Target, thioredoxin from Bacteroidales: MEKFEEFINSETPVLVDYFAAWCGPCKMMHPILDELKERLGDKVRILKIDVDVPANRQSVYAYQIQSVPTLMLFKKGRMLWRQSGVVRVPRLEEIIKPYLAS

Starting antibody Fv, with heavy (H:) and light (L:) chains each numbered sequentially: VH: EVQLVESGGGLVQPGGSLRLSCAASGFTVSFSIMHWVRQAPGKGLEWVGWIYALFGLTDYADSVKGRFTISADTSKNTAYLQMNSLRAEDTAVYYCARFFGHVDYWGQGTLVTVSS VL: DIQMTQSPSSLSASVGDRVTITCRASQDIDKYLAWYQQKPGKAPKLLIYSADYLESGVPSRFSGSGSGTDFTLTISSLQPEDFATYYCQQHGSARLTFGQGTKVEIK

Backbone model:
Amino acid sequence: MEKFEEFINSETPVLVDYFAAWCGPCKMMHPILDELKERLGDKVRILKIDVDVPANRQSVYAYQIQSVPTLMLFKKGRMLWRQSGVVRVPRLEEIIKPYLAS
Amino acid sequence: EVQLVESGGGLVQPGGSLRLSCAASGFTVSFSIMHWVRQAPGKGLEWVGWIYALFGLTDYADSVKGRFTISADTSKNTAYLQMNSLRAEDTAVYYCARFFGHVDYWGQGTLVTVSS
Amino acid sequence: DIQMTQSPSSLSASVGDRVTITCRASQDIDKYLAWYQQKPGKAPKLLIYSADYLESGVPSRFSGSGSGTDFTLTISSLQPEDFATYYCQQHGSARLTFGQGTKVEIK
């Protein structure tokens, strides 16, 4: 939980992906997040959270994560956006763009 | 509170068809991976298949592939198991279950008996 | 598919006994293993996931251990309400597989 809070307090937007190791839809997110990171570079940080790792349970409960994948966008500790399910690059860029530093 | 309630079980002849329902509350079915698992009388648990309704994704155990179809109705928050070409070995209690990295909630089950 | 083998298939024990059930996976599943309790006529109930993480509301006399291919469920002091069938289940692949079950009977 302390490391989770350190990541989301970042001045750089942090995209959080809650996933499970053996979740088909979650596997669809891997190449999407890779492409997004290639496009945005250091302007976005990506944090992947395995819901079956006990250290991650506190954030799963705190944000009431009930399905995988679930995506959240943070900057300076504030949740800016949340969506359940797979989300593709064009939509993610649209969501993140307003919060990028110039 | 998460709840899963199966219904639609009953007696059916070999070669017949039956549709089971899994009504859910406390979470959104279409954003979740839902499993069907069955248990023949006096036997262990056998995975049947899963659905991720948001993207229409499914997978099935080899023993039922081509005969069973899993679907969901978002407006009713309900998953379905359509069973066709039923055989005696399909006799079992059928459970629906929610996946969240692991199966964390089960319904009470509904009995399907395939007999002449 | 990943085959799960439980041992023993059944056992008899007295109230207060320490009970141990083992589960072996046919391949490395890291710590992605769950344990369920099932009483006659009831749905399975989750006890443990990720090999050793106790589900909320489950008594502390239940514990799990192991990683890789070999896993253990332990009941430290068996209670009358613990007579049931126990199943292991791997959650390290998309196609779920279960052990054949271990029936625990009270003497």

All structures and binding outcomes here are computed predictions, not laboratory measurements.

## Design 1

Is glutamine in place of L:Tyr53 predicted to harm binding?

Result: Yes, it is likely harmful. The tyrosine, in CDR-L2, rests against target Pro54 and Arg57, and glutamine may be a poor substitute for its flat ring there. The variant cannot be placed reliably, so the starting antibody remains the working design.

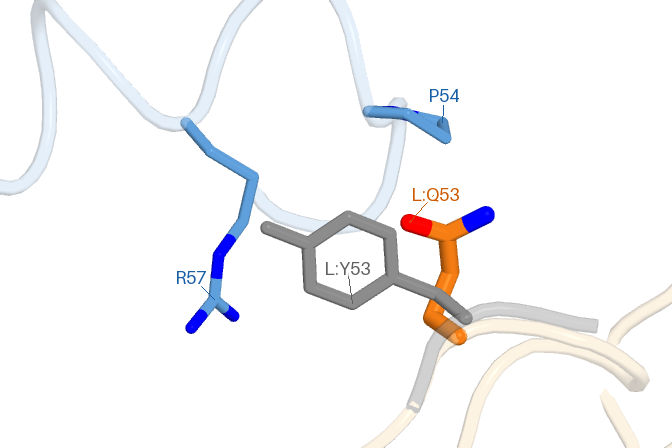
Glutamine (orange) in place of L:Tyr53 (gray), with target Pro54 and Arg57 (blue). The close-ups each come from a single predicted structure, whose polar contacts are dashed; the discussion ignores those that don't recur across predictions.

## Design 2

Would threonine in place of H:Leu54 leave predicted binding unaffected?

Result: No, predicted binding drops. This CDR-H2 leucine only grazes target Gly85 and Val86, and the variant's pose is uncertain, so the contacts do not explain the loss.

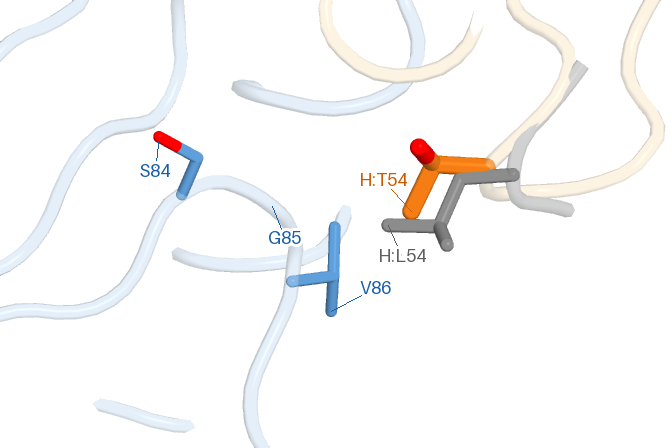
Threonine in place of H:Leu54, overlaid on the earlier pose beside target Gly85 and Val86.

## Design 3

With alanine in place of H:Gly101, is the antibody predicted to bind more strongly or more weakly?

Result: More weakly, by prediction. The CDR-H3 glycine lightly touches target Ala20, Val51 and Asp52. No dependable pose emerges for alanine; the loop may need glycine's flexibility or lack room for a methyl group.

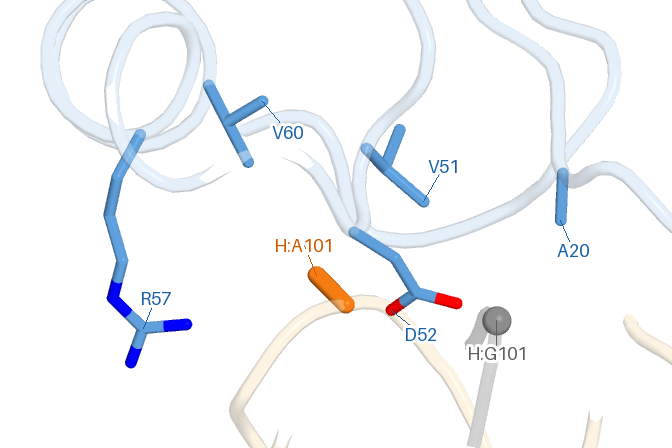
Alanine in place of H:Gly101, overlaid on the earlier pose beside target Ala20, Val51 and Asp52.

## Design 4

Is isoleucine in place of H:Phe55 expected to harm binding?

Result: No, it is predicted to help. In CDR-H2, phenylalanine contacts target Met28 and Val86, whereas isoleucine keeps only Met28. The contacts alone do not explain the gain, though a smaller hydrophobic side chain may fit more easily. This becomes the working design.

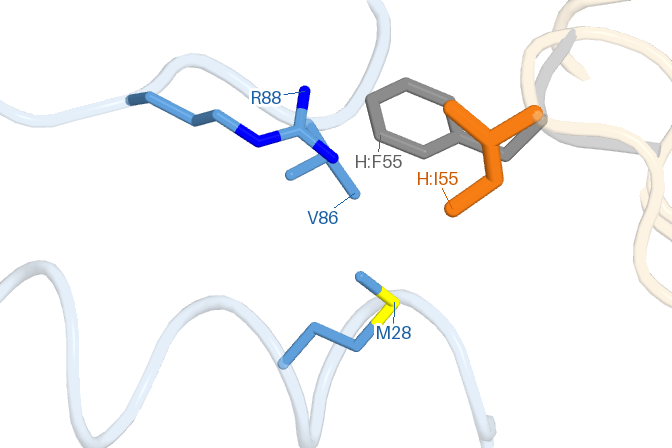
Isoleucine in place of H:Phe55, with target Met28 and Val86.

## Design 5

Would alanine in place of H:Gly101 and tryptophan in place of L:Tyr32 leave predicted binding unchanged?

Result: No, predicted binding falls sharply. The CDR-L1 tyrosine lies against target Ala21 and Asp52 and hydrogen-bonds to Asp50. Alanine alone cost less earlier, suggesting that the bulkier tryptophan adds harm, although its placement is unresolved.

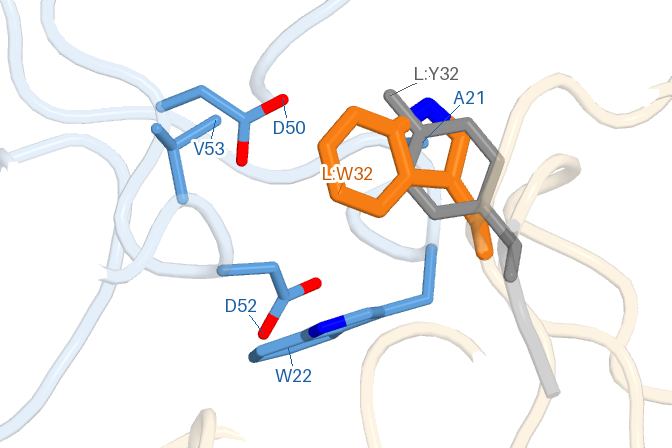
Tryptophan in place of L:Tyr32, with target Ala21, Asp50 and Asp52.

## Design 6

Do serine in place of H:Leu57 and alanine in place of L:Tyr49 give a stronger or weaker predicted binder?

Result: A much weaker one is predicted, with no reliable pose. The leucine only brushes target Pro25 and Met28, while the framework tyrosine packs against and hydrogen-bonds to target Arg57. Removing that ring and hydroxyl is a plausible cause, but the two effects cannot be separated.

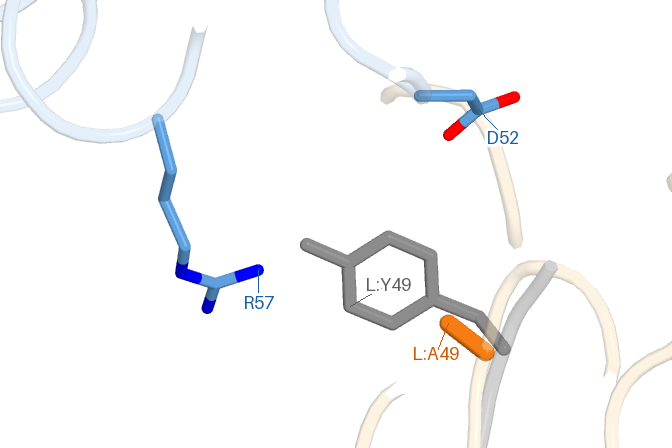
Alanine in place of L:Tyr49, overlaid on the earlier pose beside target Asp52 and Arg57.

## Design 7

Are leucine in place of H:Tyr52 and isoleucine in place of L:Tyr53 predicted to be harmful?

Result: Yes, a large loss is expected. H:Tyr52 sits against target Pro25, and L:Tyr53 against target Pro54 and Arg57. Aromatic faces suit proline rings, and branched side chains may match them less well. The new contacts are uncertain, and neither substitution can be singled out.

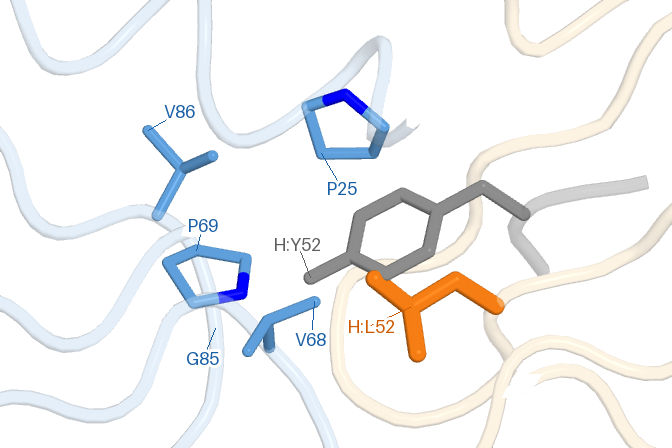
Leucine in place of H:Tyr52, with target Pro25, Val68 and Pro69.

## Design 8

Would alanine in place of H:Gly26 and valine in place of H:Ile55 leave modelled binding unaffected?

Result: Yes, modelled binding is essentially unchanged. The glycine's backbone hydrogen bond to target Gln66 gives way to a faint contact, while valine still meets target Met28. That bond appears dispensable, unless the substitutions offset each other. Neither is kept.

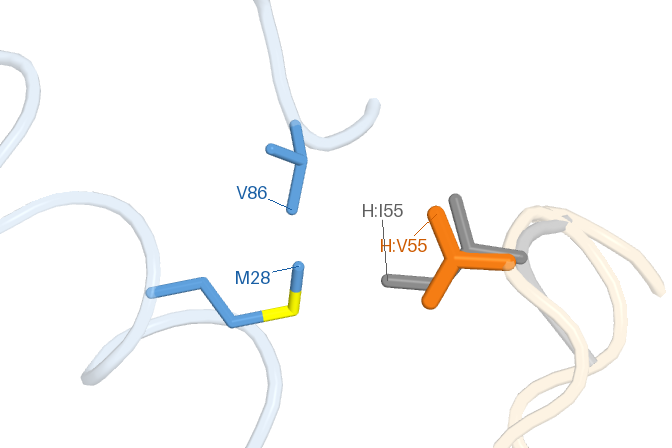
Valine in place of H:Ile55, with target Met28 and Val86.

## Design 9

With glycine in place of H:Ser32 and aspartate in place of H:Gly101, is stronger or weaker binding expected?

Result: Far weaker binding is expected. The serine only skims target Gln66 and Ser67. Aspartate could crowd CDR-H3 and repel target Asp52, while glycine could loosen CDR-H1, but there is no trustworthy pose to support either idea.

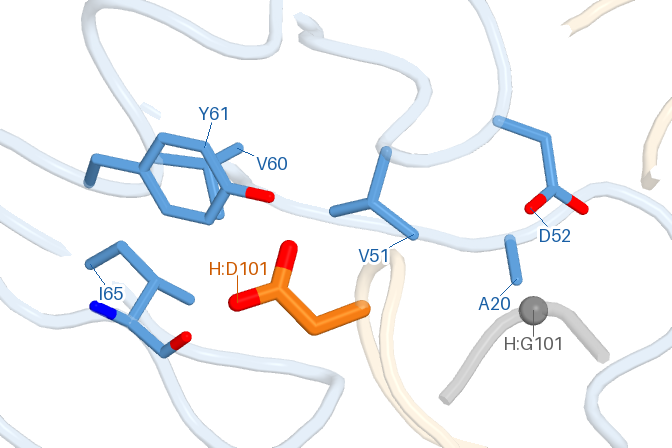
Aspartate in place of H:Gly101, overlaid on the earlier pose beside target Ala20, Val51 and Asp52.

## Design 10

Are arginine in place of H:Phe31 and valine in place of H:Phe99 expected to hurt binding?

Result: Yes, the predicted harm is severe. H:Phe31 leans on target Ser84, and H:Phe99 on target Ala20 and Cys23. Losing either broad ring may undermine the packing, though the variant's own contacts cannot be established.

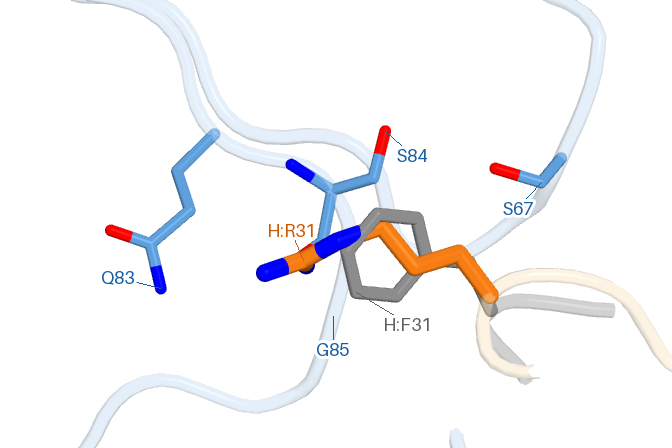
Arginine in place of H:Phe31, with target Ser67 and Ser84.

## Design 11

Would alanine in place of H:Tyr52 and aspartate in place of L:Gly92 leave predicted binding as it is?

Result: No, predicted binding drops steeply, and the pose becomes uncertain. Alanine removes the ring that meets target Pro25. Aspartate may disturb the CDR-L3 backbone where glycine hydrogen-bonds to target Trp22. Either or both could be responsible.

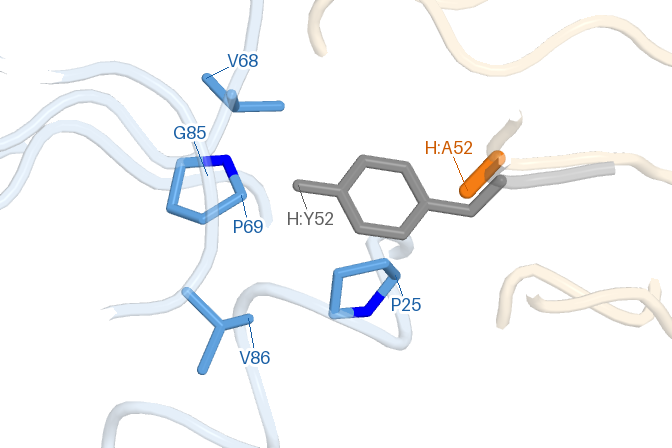
Alanine in place of H:Tyr52, with target Pro25, Val68 and Pro69.

## Design 12

Does histidine in place of L:Tyr49 make a stronger or weaker predicted binder than the working design?

Result: A weaker one is predicted. Histidine's position is unresolved, but it is shorter and may fail to reproduce tyrosine's packing and hydrogen bond with target Arg57. The same reasoning fits alanine in design 6.

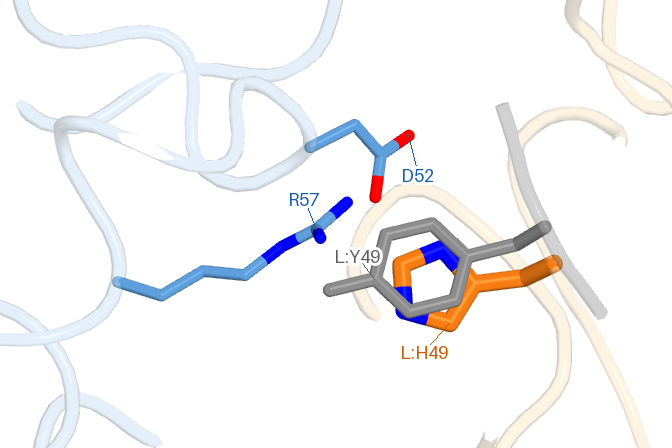
Histidine in place of L:Tyr49, with target Asp52 and Arg57.

## Design 13

Are histidine in place of H:Ile33 and lysine in place of L:Tyr32 predicted to harm binding?

Result: No, a large gain is predicted. In CDR-H1, histidine keeps isoleucine's contacts with target Cys23 and Pro25, adds Trp22, and hydrogen-bonds to the Val68 backbone. Lysine gives up target Ala21, stays against Asp52, and replaces the hydrogen bond to Asp50 with a salt bridge, a natural match for this acidic patch.

The pose also shifts. H:Trp50 and H:Leu57 now meet target Gly24, and H:Phe99 trades target Ala20 for Trp22, while H:Leu54 leaves target Gly85 and H:Phe100 leaves target Val60. Better polar pairing plausibly drives the gain, but neither substitution can be credited alone. Both enter the working design.

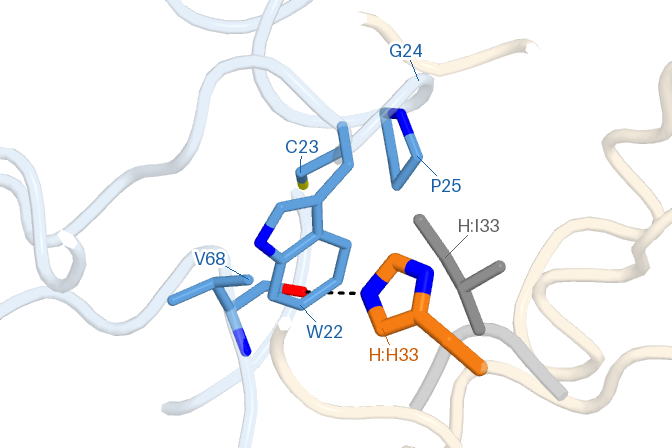
Histidine in place of H:Ile33, with target Trp22, Cys23, Pro25 and Val68.

## Design 14

Would methionine in place of H:Leu57 and threonine in place of L:Tyr53 leave computed binding unaffected?

Result: No, computed binding rises. The longer, flexible methionine retains target Gly24 and Pro25 and reaches Met28, which H:Ile55 no longer contacts. Threonine only grazes target Arg57, where tyrosine was packed. The new hydrophobic contact may outweigh these losses, though the effects are not isolated. Both substitutions are carried forward.

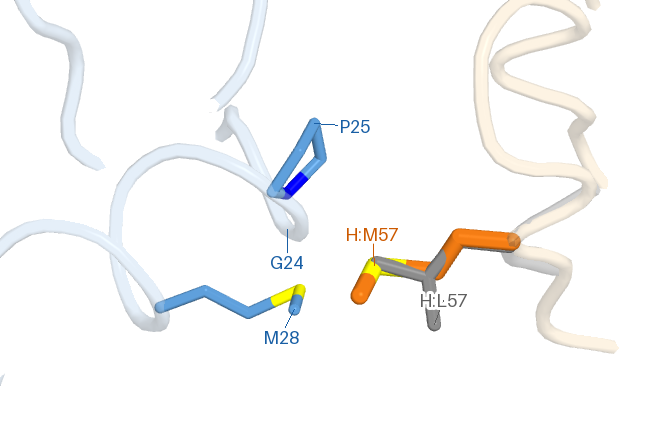
Methionine in place of H:Leu57, with target Gly24, Pro25 and Met28.

## Design 15

With alanine in place of H:Phe99 and leucine in place of H:Gly101, is predicted binding stronger or weaker?

Result: Predicted binding is much weaker. The phenylalanine lies against target Trp22, and the glycine lightly touches target Trp22 and Asp52. Alanine may leave a gap while leucine crowds the loop, although no reliable structure shows this.

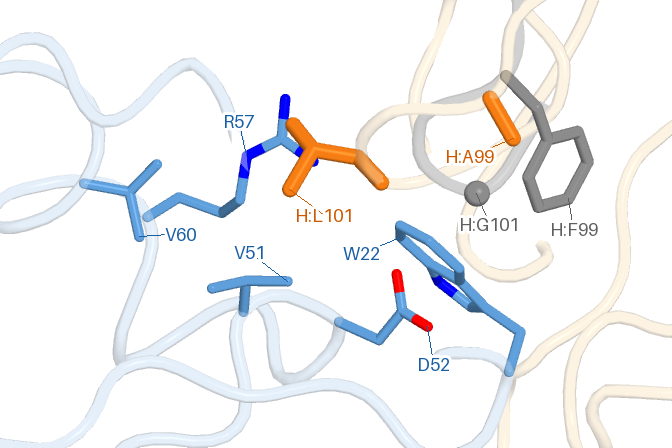
Alanine in place of H:Phe99 and leucine in place of H:Gly101, with target Trp22, Val51 and Asp52.

## Design 16

Are glutamate in place of H:Tyr52 and glutamine in place of H:Phe99 expected to be harmful?

Result: Yes, the predicted loss is large. The new side chains still reach target Pro25 and Trp22, respectively, while H:Ile55 gains target Pro25 and H:Phe100 regains target Val60. However, H:Phe31 loses its backbone hydrogen bond to target Ser67, and H:His33 loses both its contact with target Pro25 and its bond to Val68. One or both aromatic rings may help hold these neighbours in position.

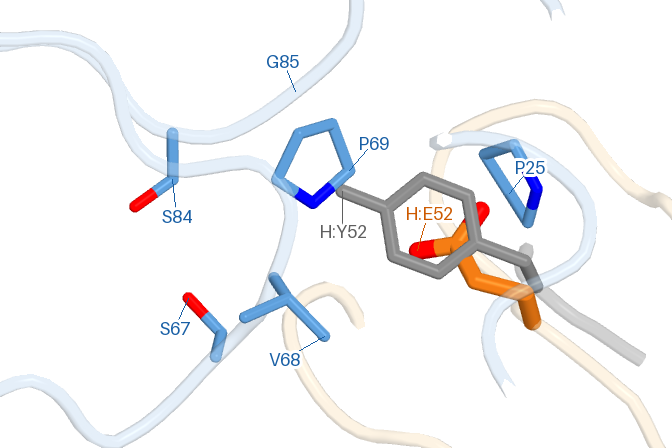
Glutamate in place of H:Tyr52, with target Pro25, Ser67 and Val68.

## What the predictions favor

Design 14 is the best overall, with a confidently modelled interface and far better predicted binding than the start. It carries the new residues H:His33, H:Ile55, H:Met57, L:Lys32 and L:Thr53.

Final sequence: VH: EVQLVESGGGLVQPGGSLRLSCAASGFTVSFSHMHWVRQAPGKGLEWVGWIYALIGMTDYADSVKGRFTISADTSKNTAYLQMNSLRAEDTAVYYCARFFGHVDYWGQGTLVTVSS VL: DIQMTQSPSSLSASVGDRVTITCRASQDIDKKLAWYQQKPGKAPKLLIYSADTLESGVPSRFSGSGSGTDFTLTISSLQPEDFATYYCQQHGSARLTFGQGTKVEIK

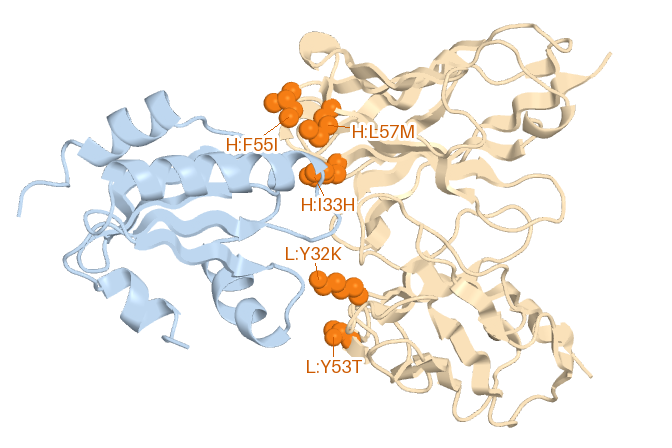
The final complex, with the target pale blue, the binder pale orange and the substituted side chains as orange spheres.

The predictions favor aromatic packing around the target's Trp22 to Pro25 segment, supplied by H:Trp50, H:Tyr52, H:Phe99 and L:His91. H:Phe31 meets target Ser67 and Ser84, and H:Phe100, never varied, spans target Trp22, Val51 and Ile65 to Val68.

They also favor a hydrogen-bonding ring at H:33, facing the target's Val68 backbone, together with a positive charge at L:32, facing target Asp50. A branched hydrophobic residue suits H:55, and a long, flexible one appears to suit H:57.

They disfavor every replacement tried for H:Gly101 and every pair that removes the ring of H:Tyr52 or H:Phe99. At least before the pose shifts, they also disfavor shortening L:Tyr49, threonine at H:54 and glutamine at L:53.